# Mutating a minibinder against a serine peptidase

A phenylalanine on an accessible N-terminal strand marks this site on a prolyl oligopeptidase family serine peptidase from an uncultured Acetatifactor species. The strand offers backbone hydrogen bonds, while nearby helices and loops present both nonpolar and charged side chains.

Target sequence: MIDFYGLADMTISISEQEGDDIVPPWMLEEVLGVRYSREQAVSASALYQVTSSAPPHMILHGTNDHTVPMEQSVAYYEKLVEQGVRADLIEIERAQHGDDLFCQNQVKDKVIAFMR

Starting minibinder, 94 residues: GIDLNIRIRESRRGHYFLTFFVRLSDGREYEINAMLESAVEAARFKDFIIDTAIELNDVNPEDVIVDVTVINDDGTTTTNTRQRYLPSRRRRHQ

In silico complex, binder last:
Amino acid sequence: MIDFYGLADMTISISEQEGDDIVPPWMLEEVLGVRYSREQAVSASALYQVTSSAPPHMILHGTNDHTVPMEQSVAYYEKLVEQGVRADLIEIERAQHGDDLFCQNQVKDKVIAFMR
Amino acid sequence: GIDLNIRIRESRRGHYFLTFFVRLSDGREYEINAMLESAVEAARFKDFIIDTAIELNDVNPEDVIVDVTVINDDGTTTTNTRQRYLPSRRRRHQ
Repeated sequence: MIDFYGLADMTISISEQEGDDIVPPWMLEEVLGVRYSREQAVSASALYQVTSSAPPHMILHGTNDHTVPMEQSVAYYEKLVEQGVRADLIEIERAQHGDDLFCQNQVKDKVIAFMR
Repeated sequence: GIDLNIRIRESRRGHYFLTFFVRLSDGREYEINAMLESAVEAARFKDFIIDTAIELNDVNPEDVIVDVTVINDDGTTTTNTRQRYLPSRRRRHQ
């Protein structure tokens, strides 16, 4: 499983988020629909699907992502490690959401090494 | 070869939700997820993933078949295409 700068927890409210960057309510509505239930949010959130039998994960996120907070990927990584799943968290310094820096050769080499 | 199935959803706010199902020549399968904020970013990311898979499997780009499904906001499929991969490098100098 390879995750580029994703939303891992779609149940998170504004009050549960710290810092300047948050997951805004409109983004959750874009993913889940305007009248989504908590059950739909839990179902769609990778964070709550992690079991000890999950496959190895590689998670990539930019340290300057103002669209999806990096905390989303940190929480996902921590959950995987807690469940004993092999996980790699790759932080791309200064990268923004969807940044060209993710498409560089050193990132490609890491992805290839993971898929081998 | 390589089979790539790409699911693309464009939101009303112009976000592109991409899911790649990559099946390697040895039968291993991977799911890759990303959300991009523009068509240019989405196209670039798509090419990057396809190029990465090509390099991993050491196949010719022209032997890669890409199956793209475009999904509307209501969940219906607008487009489903199956075509040969044309790398972006060719567009710059050819």

The binder's third strand pairs with target I2 and F4, that phenylalanine. Its first helix lies against the target from D100 to R116, and its first two strands reach target W26, E30 and V31. All structures and binding effects here come from computer modelling, with none measured. Every mutation is made in the binder and judged against the current lead, the best design so far.

## Round 1

R28->Q + E37->D + F45->W is predicted to be deleterious, so the starting design remains the lead. Originally, R28 and E37 on the third strand hydrogen-bond to the target's M115 backbone and T67 respectively, while helix residue F45 touches target F4. The mutant cannot be placed reliably, leaving no new contacts to interpret.

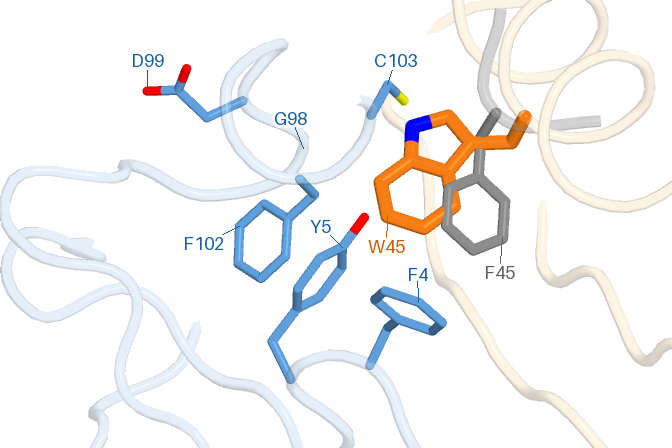
F45->W near target F4, Y5, F102 and C103, with the old side chain gray, the new one orange and target residues blue. Only one of the repeated predictions is pictured each time, with dashes for its possible hydrogen bonds; the discussion ignores those that don't recur across predictions.

## Round 2

S11->N + Y30->F + F45->M is predicted to be beneficial, and all three are carried forward. Binder position 11 loses its hydrogen bond to target E30. Binder F30 gives up a bond to the target's M115 backbone but lies against both F114 and M115. The flexible M45 still meets target F4, and its neighbor R44 gains target C103. This round alone cannot apportion the credit.

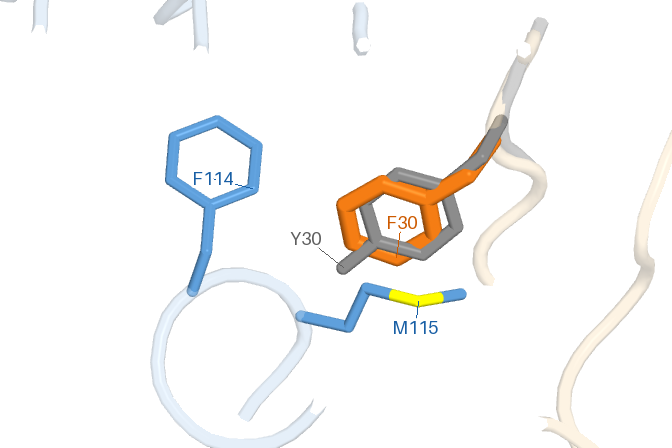
Y30->F beside target F114 and M115.

## Round 3

The reversal F30->Y is predicted to be neutral, and the lead keeps F30. Restoring the hydroxyl recovers the bond to the target's M115 backbone, while contact with target F114 disappears. Either ring seems acceptable, suggesting that the previous gain comes from S11->N, F45->M or both.

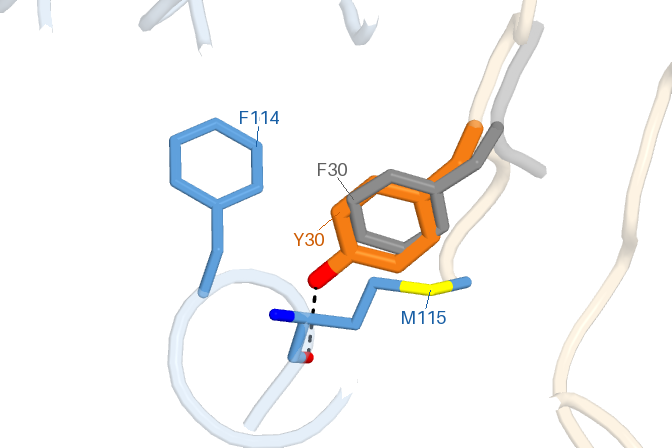
F30->Y beside target F114 and M115.

## Round 4

For R28->N, the prediction is neutral. The shorter side chain loses arginine's hydrogen bond to the target's M115 backbone and finds no lasting replacement, so that bond appears dispensable. R28 stays.

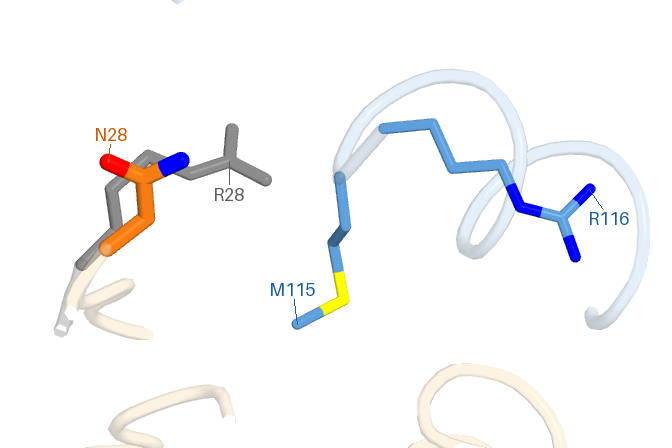
R28->N near target M115 and R116.

## Round 5

V59->G is predicted to be beneficial and joins the lead. Neither residue at this loop position holds a target contact. Elsewhere, binder N11, I32 and A34 gain contacts with target E30, M115 and Y5 respectively, while binder F17 leaves target V31. Glycine's backbone freedom may let the binder settle differently, though no direct contact explains the gain.

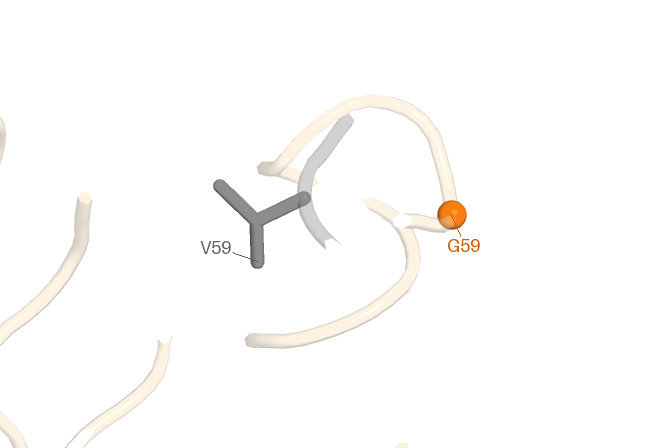
V59->G, with the old binder overlaid on the new pose and no target residue close enough to draw.

## Round 6

A neutral result is predicted for L36->N, which is not kept. On the third strand, leucine's nonpolar contact with target Y5 becomes a hydrogen bond, and binder M45 also reaches that tyrosine. With both a ring and a hydroxyl, tyrosine can plausibly suit either partner.

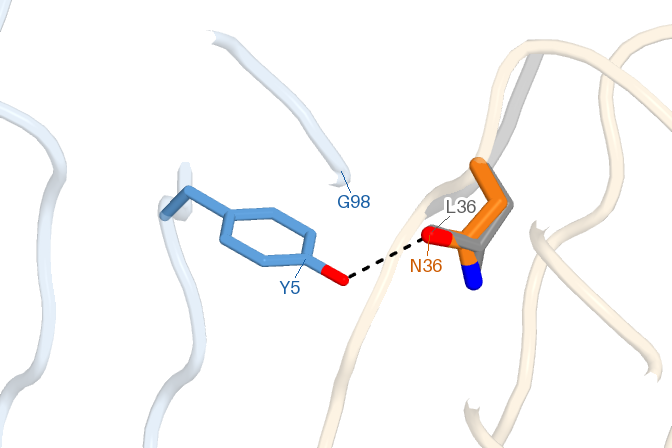
L36->N near target Y5 and G98.

## Round 7

Together, L24->M + M35->I + L56->F are predicted to be deleterious and are dropped. Binder position 24 only grazes target M115 either way. I35 keeps its backbone bond to target H97, but its side chain shifts from that histidine to target M27. F56 meets the same target residues as leucine: I112, M115 and R116. Branching at 35 or bulk at 56 may disturb the fit, since binder I32 also loses target M115.

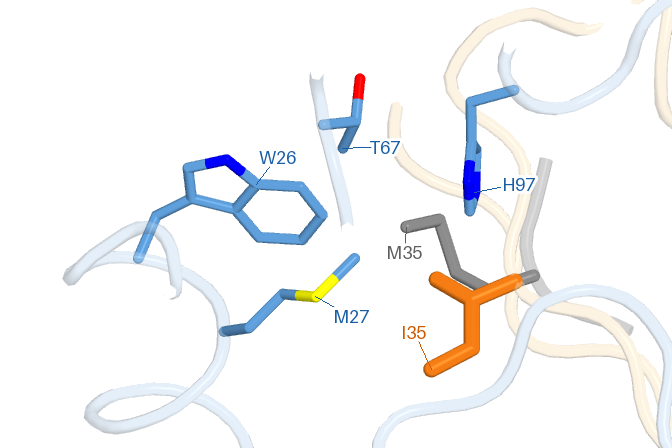
M35->I among target W26, M27, T67 and H97.

## Round 8

E37->L + V40->R + E41->P is predicted to be beneficial, and this variant becomes the current lead. Binder position 37 leaves target T67 and H97 to rest against target Y5, whose ring is a reasonable partner for leucine. In the first helix, position 40 stays clear of the target and P41 only brushes target G98. Farther off, target E30 gains a hydrogen bond from binder N11 and a salt bridge from R13. Any of the three mutations could contribute.

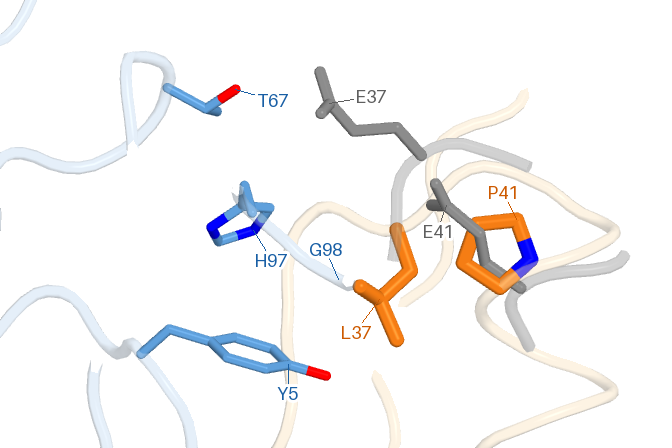
E37->L + E41->P near target Y5, T67, H97 and G98.

## Round 9

The prediction for E31->Q + L36->N + K46->I is neutral, leaving the lead unchanged. Q31 preserves contact with target M1 and backbone pairing with target I2. Binder position 36, now against target M27, keeps its backbone bond to target H97, and position 46 stays off the interface. Bonds made through the backbone may explain this tolerance.

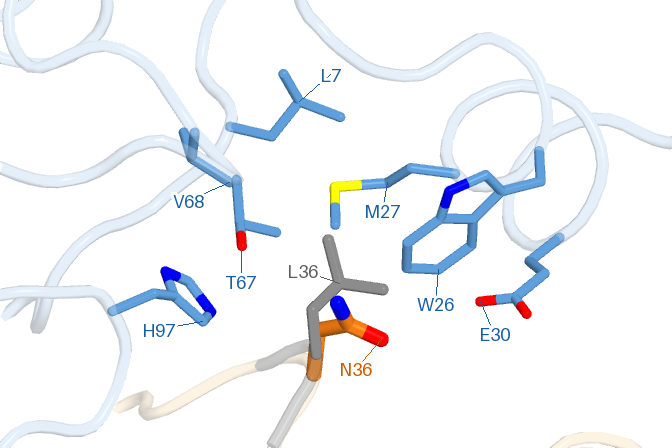
L36->N near target L7, W26, M27 and H97.

## Round 10

E31->Q + R44->N + L56->A is predicted to be deleterious and is set aside. Q31 again changes no contacts. N44 replaces a salt bridge to target D100 with a hydrogen bond and loses target C103, while A56 no longer reaches target R116. The shortened helix side chains are the likelier causes, although their effects cannot be separated.

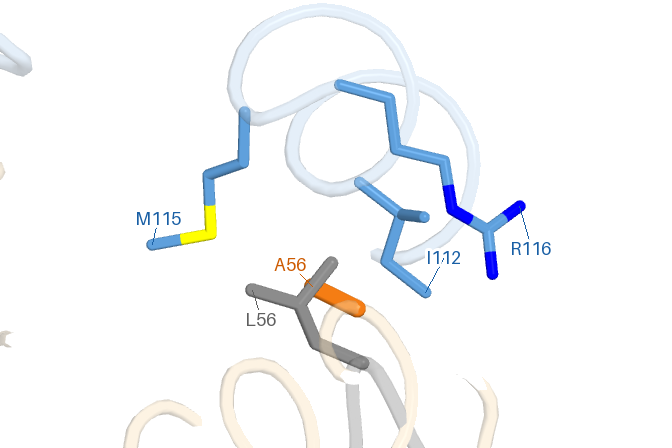
L56->A beside target I112, M115 and R116.

## Round 11

With N11->F + L36->A + M45->R, the predicted effect is deleterious, and the lead stands. F11 touches target E30 without asparagine's hydrogen bond, and A36 lets go of target M27 and H97. R45 keeps target F4 and adds hydrogen bonds to target Y5 and the F102 backbone. Those bonds may not repay the losses, or the cost of placing a charge among aromatic rings.

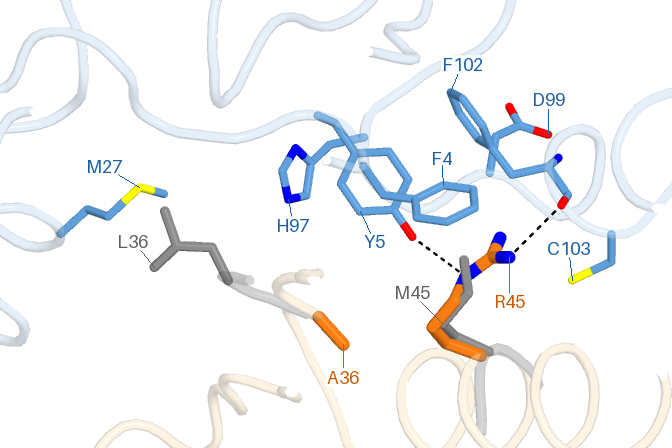
M45->R + L36->A near target F4, Y5, M27, H97 and F102.

## Round 12

N11->E + I32->R + L37->I is predicted to be strongly deleterious and is discarded. E11 puts a negative charge beside target E30, which loses its salt bridge to binder R13. R32 pairs with target D3 but abandons target F4 and M115, and binder N33 loses its backbone bond to target I2. I37 leaves target Y5. Repulsion, disturbed strand pairing and lost nonpolar contact are all plausible causes.

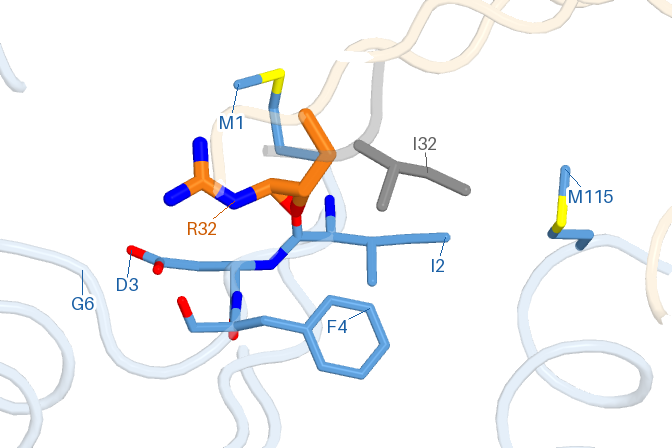
I32->R near target I2, D3, F4 and M115.

## Round 13

On its own, E55->S is predicted to be neutral, so E55 remains. This helix position trades a salt bridge with target K108 for a hydrogen bond and loses target I112. It also escapes the like charge of target D109, while binder D51 takes over the salt bridge, so the changes may cancel.

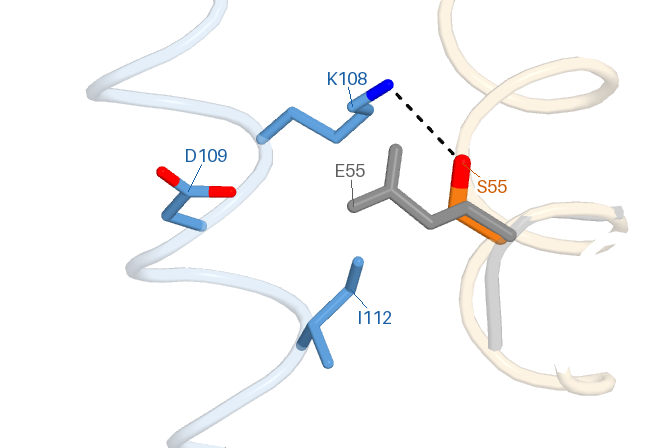
E55->S beside target K108, D109 and I112.

## Round 14

A strongly deleterious effect is predicted for L37->Y + F48->W + D51->S, and none is kept. Y37 moves from target Y5 to W26 and T67. In the helix, W48 retains phenylalanine's partners, adding target F4 and a bond to the target's C103 backbone, while S51 bonds to target K108. However, binder R13 loses its salt bridge and F17 loses target V31. The larger rings may shift the binder, gaining local contacts at the expense of others.

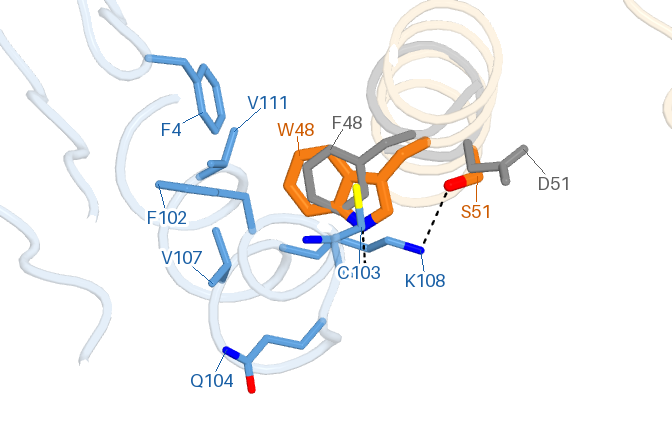
F48->W + D51->S near target F4, C103, V107 and K108.

## Round 15

E31->F + L37->Q + L56->A is predicted to be strongly deleterious, leaving the lead in place. F31 keeps its backbone pairing but loses target M1, Q37 exchanges target Y5 for T67 and H97, and A56 loses target R116. Binder V22 and I32 also part from target M115. Thinner nonpolar coverage may be responsible, but no mutation is isolated.

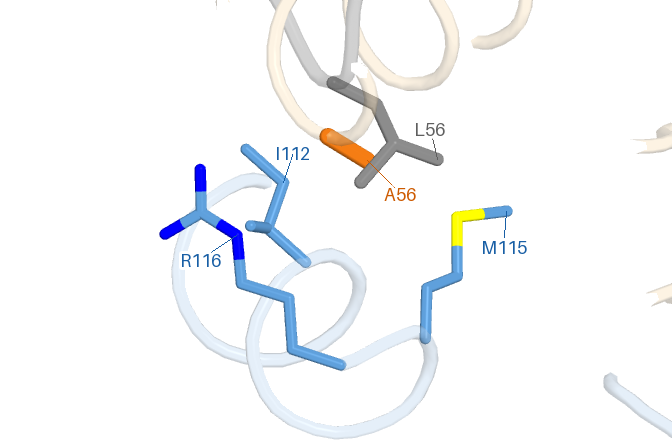
L56->A with target I112, M115 and R116.

## Round 16

H15->F comes out neutral in the prediction and is not adopted. Both rings on the second strand lie against target W26, and the more hydrophobic one apparently adds little.

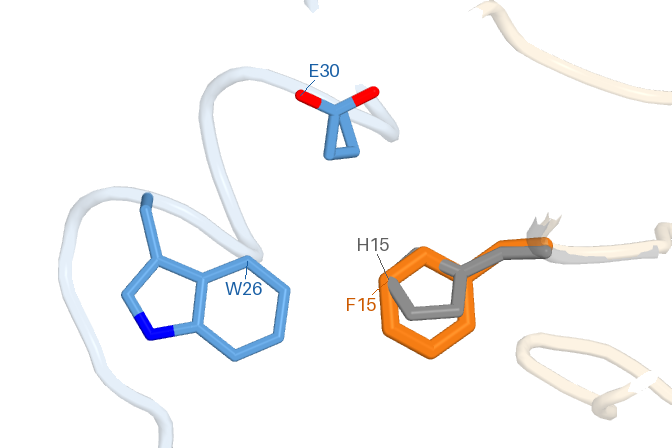
H15->F near target W26 and E30.

## Round 17

E31->A + I32->S + D51->N is predicted to be neutral, so the lead holds. A31 keeps its backbone bond to target I2, S32 gives up target F4 and M115, and N51 loses only a glancing contact. Binder N33 also loses its backbone bond to target F4, while R12 replaces R13 in the salt bridge to target E30. The contacts do not explain why these losses cost so little.

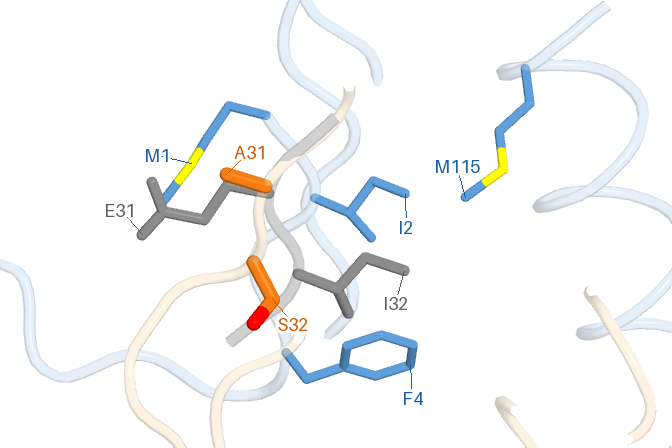
I32->S + E31->A near target M1, I2, F4 and M115.

## Round 18

For E31->Q + L36->T + Q83->L, the predicted effect is neutral, and none is carried forward. Q31 keeps its contacts, and binder position 83 stays off the interface. T36 loses target M27 and H97, but binder M35 picks up target M27 and L37 moves from target Y5 to W26. This stretch seems able to rearrange at little cost.

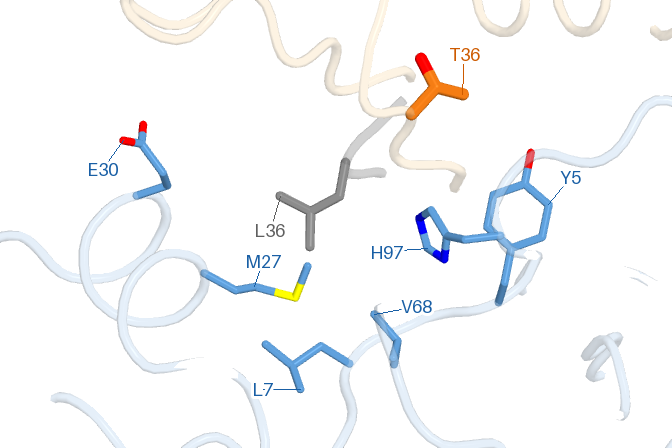
L36->T near target Y5, M27 and H97.

## The final design

The best design is the lead from round 8, carrying S11->N + Y30->F + E37->L + V40->R + E41->P + F45->M + V59->G. Its predicted binding is far better than the start's, and its interface is modelled with confidence.

Final sequence: GIDLNIRIRENRRGHYFLTFFVRLSDGREFEINAMLLSARPAARMKDFIIDTAIELNDGNPEDVIVDVTVINDDGTTTTNTRQRYLPSRRRRHQ

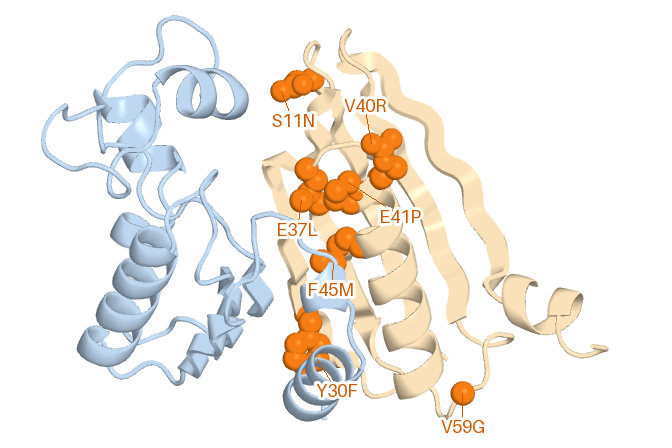
The final complex, with the target pale blue, the binder pale orange and side chains that differ from the start as orange spheres.

## What this target wants

The predictions favor a binder strand whose backbone pairs with target I2 and F4 through positions 31 and 33 and reaches target H97. Side chains at 31 and 36 can vary, and either phenylalanine or tyrosine serves at 30 against target M115. Leucine appears preferred at 37, near target Y5, although every change there comes with other mutations.

Along the binder helix, the favored set is arginine at 44 for target D100, methionine at 45 for target F4, and F48, T52 and L56 over the target's largely nonpolar surface from C103 to M115. Elsewhere, the predictions favor hydrogen-bond donors and positive charge near target E30, a ring at binder 15 against target W26, and glycine at binder 59.

They disfavor combinations that put an acid beside target E30, arginine at binder 32 or 45, tryptophan at 45 or 48, or alanine or phenylalanine at 56. Each of these warnings rests on grouped mutations, so it is firmer for the combination than for any single residue.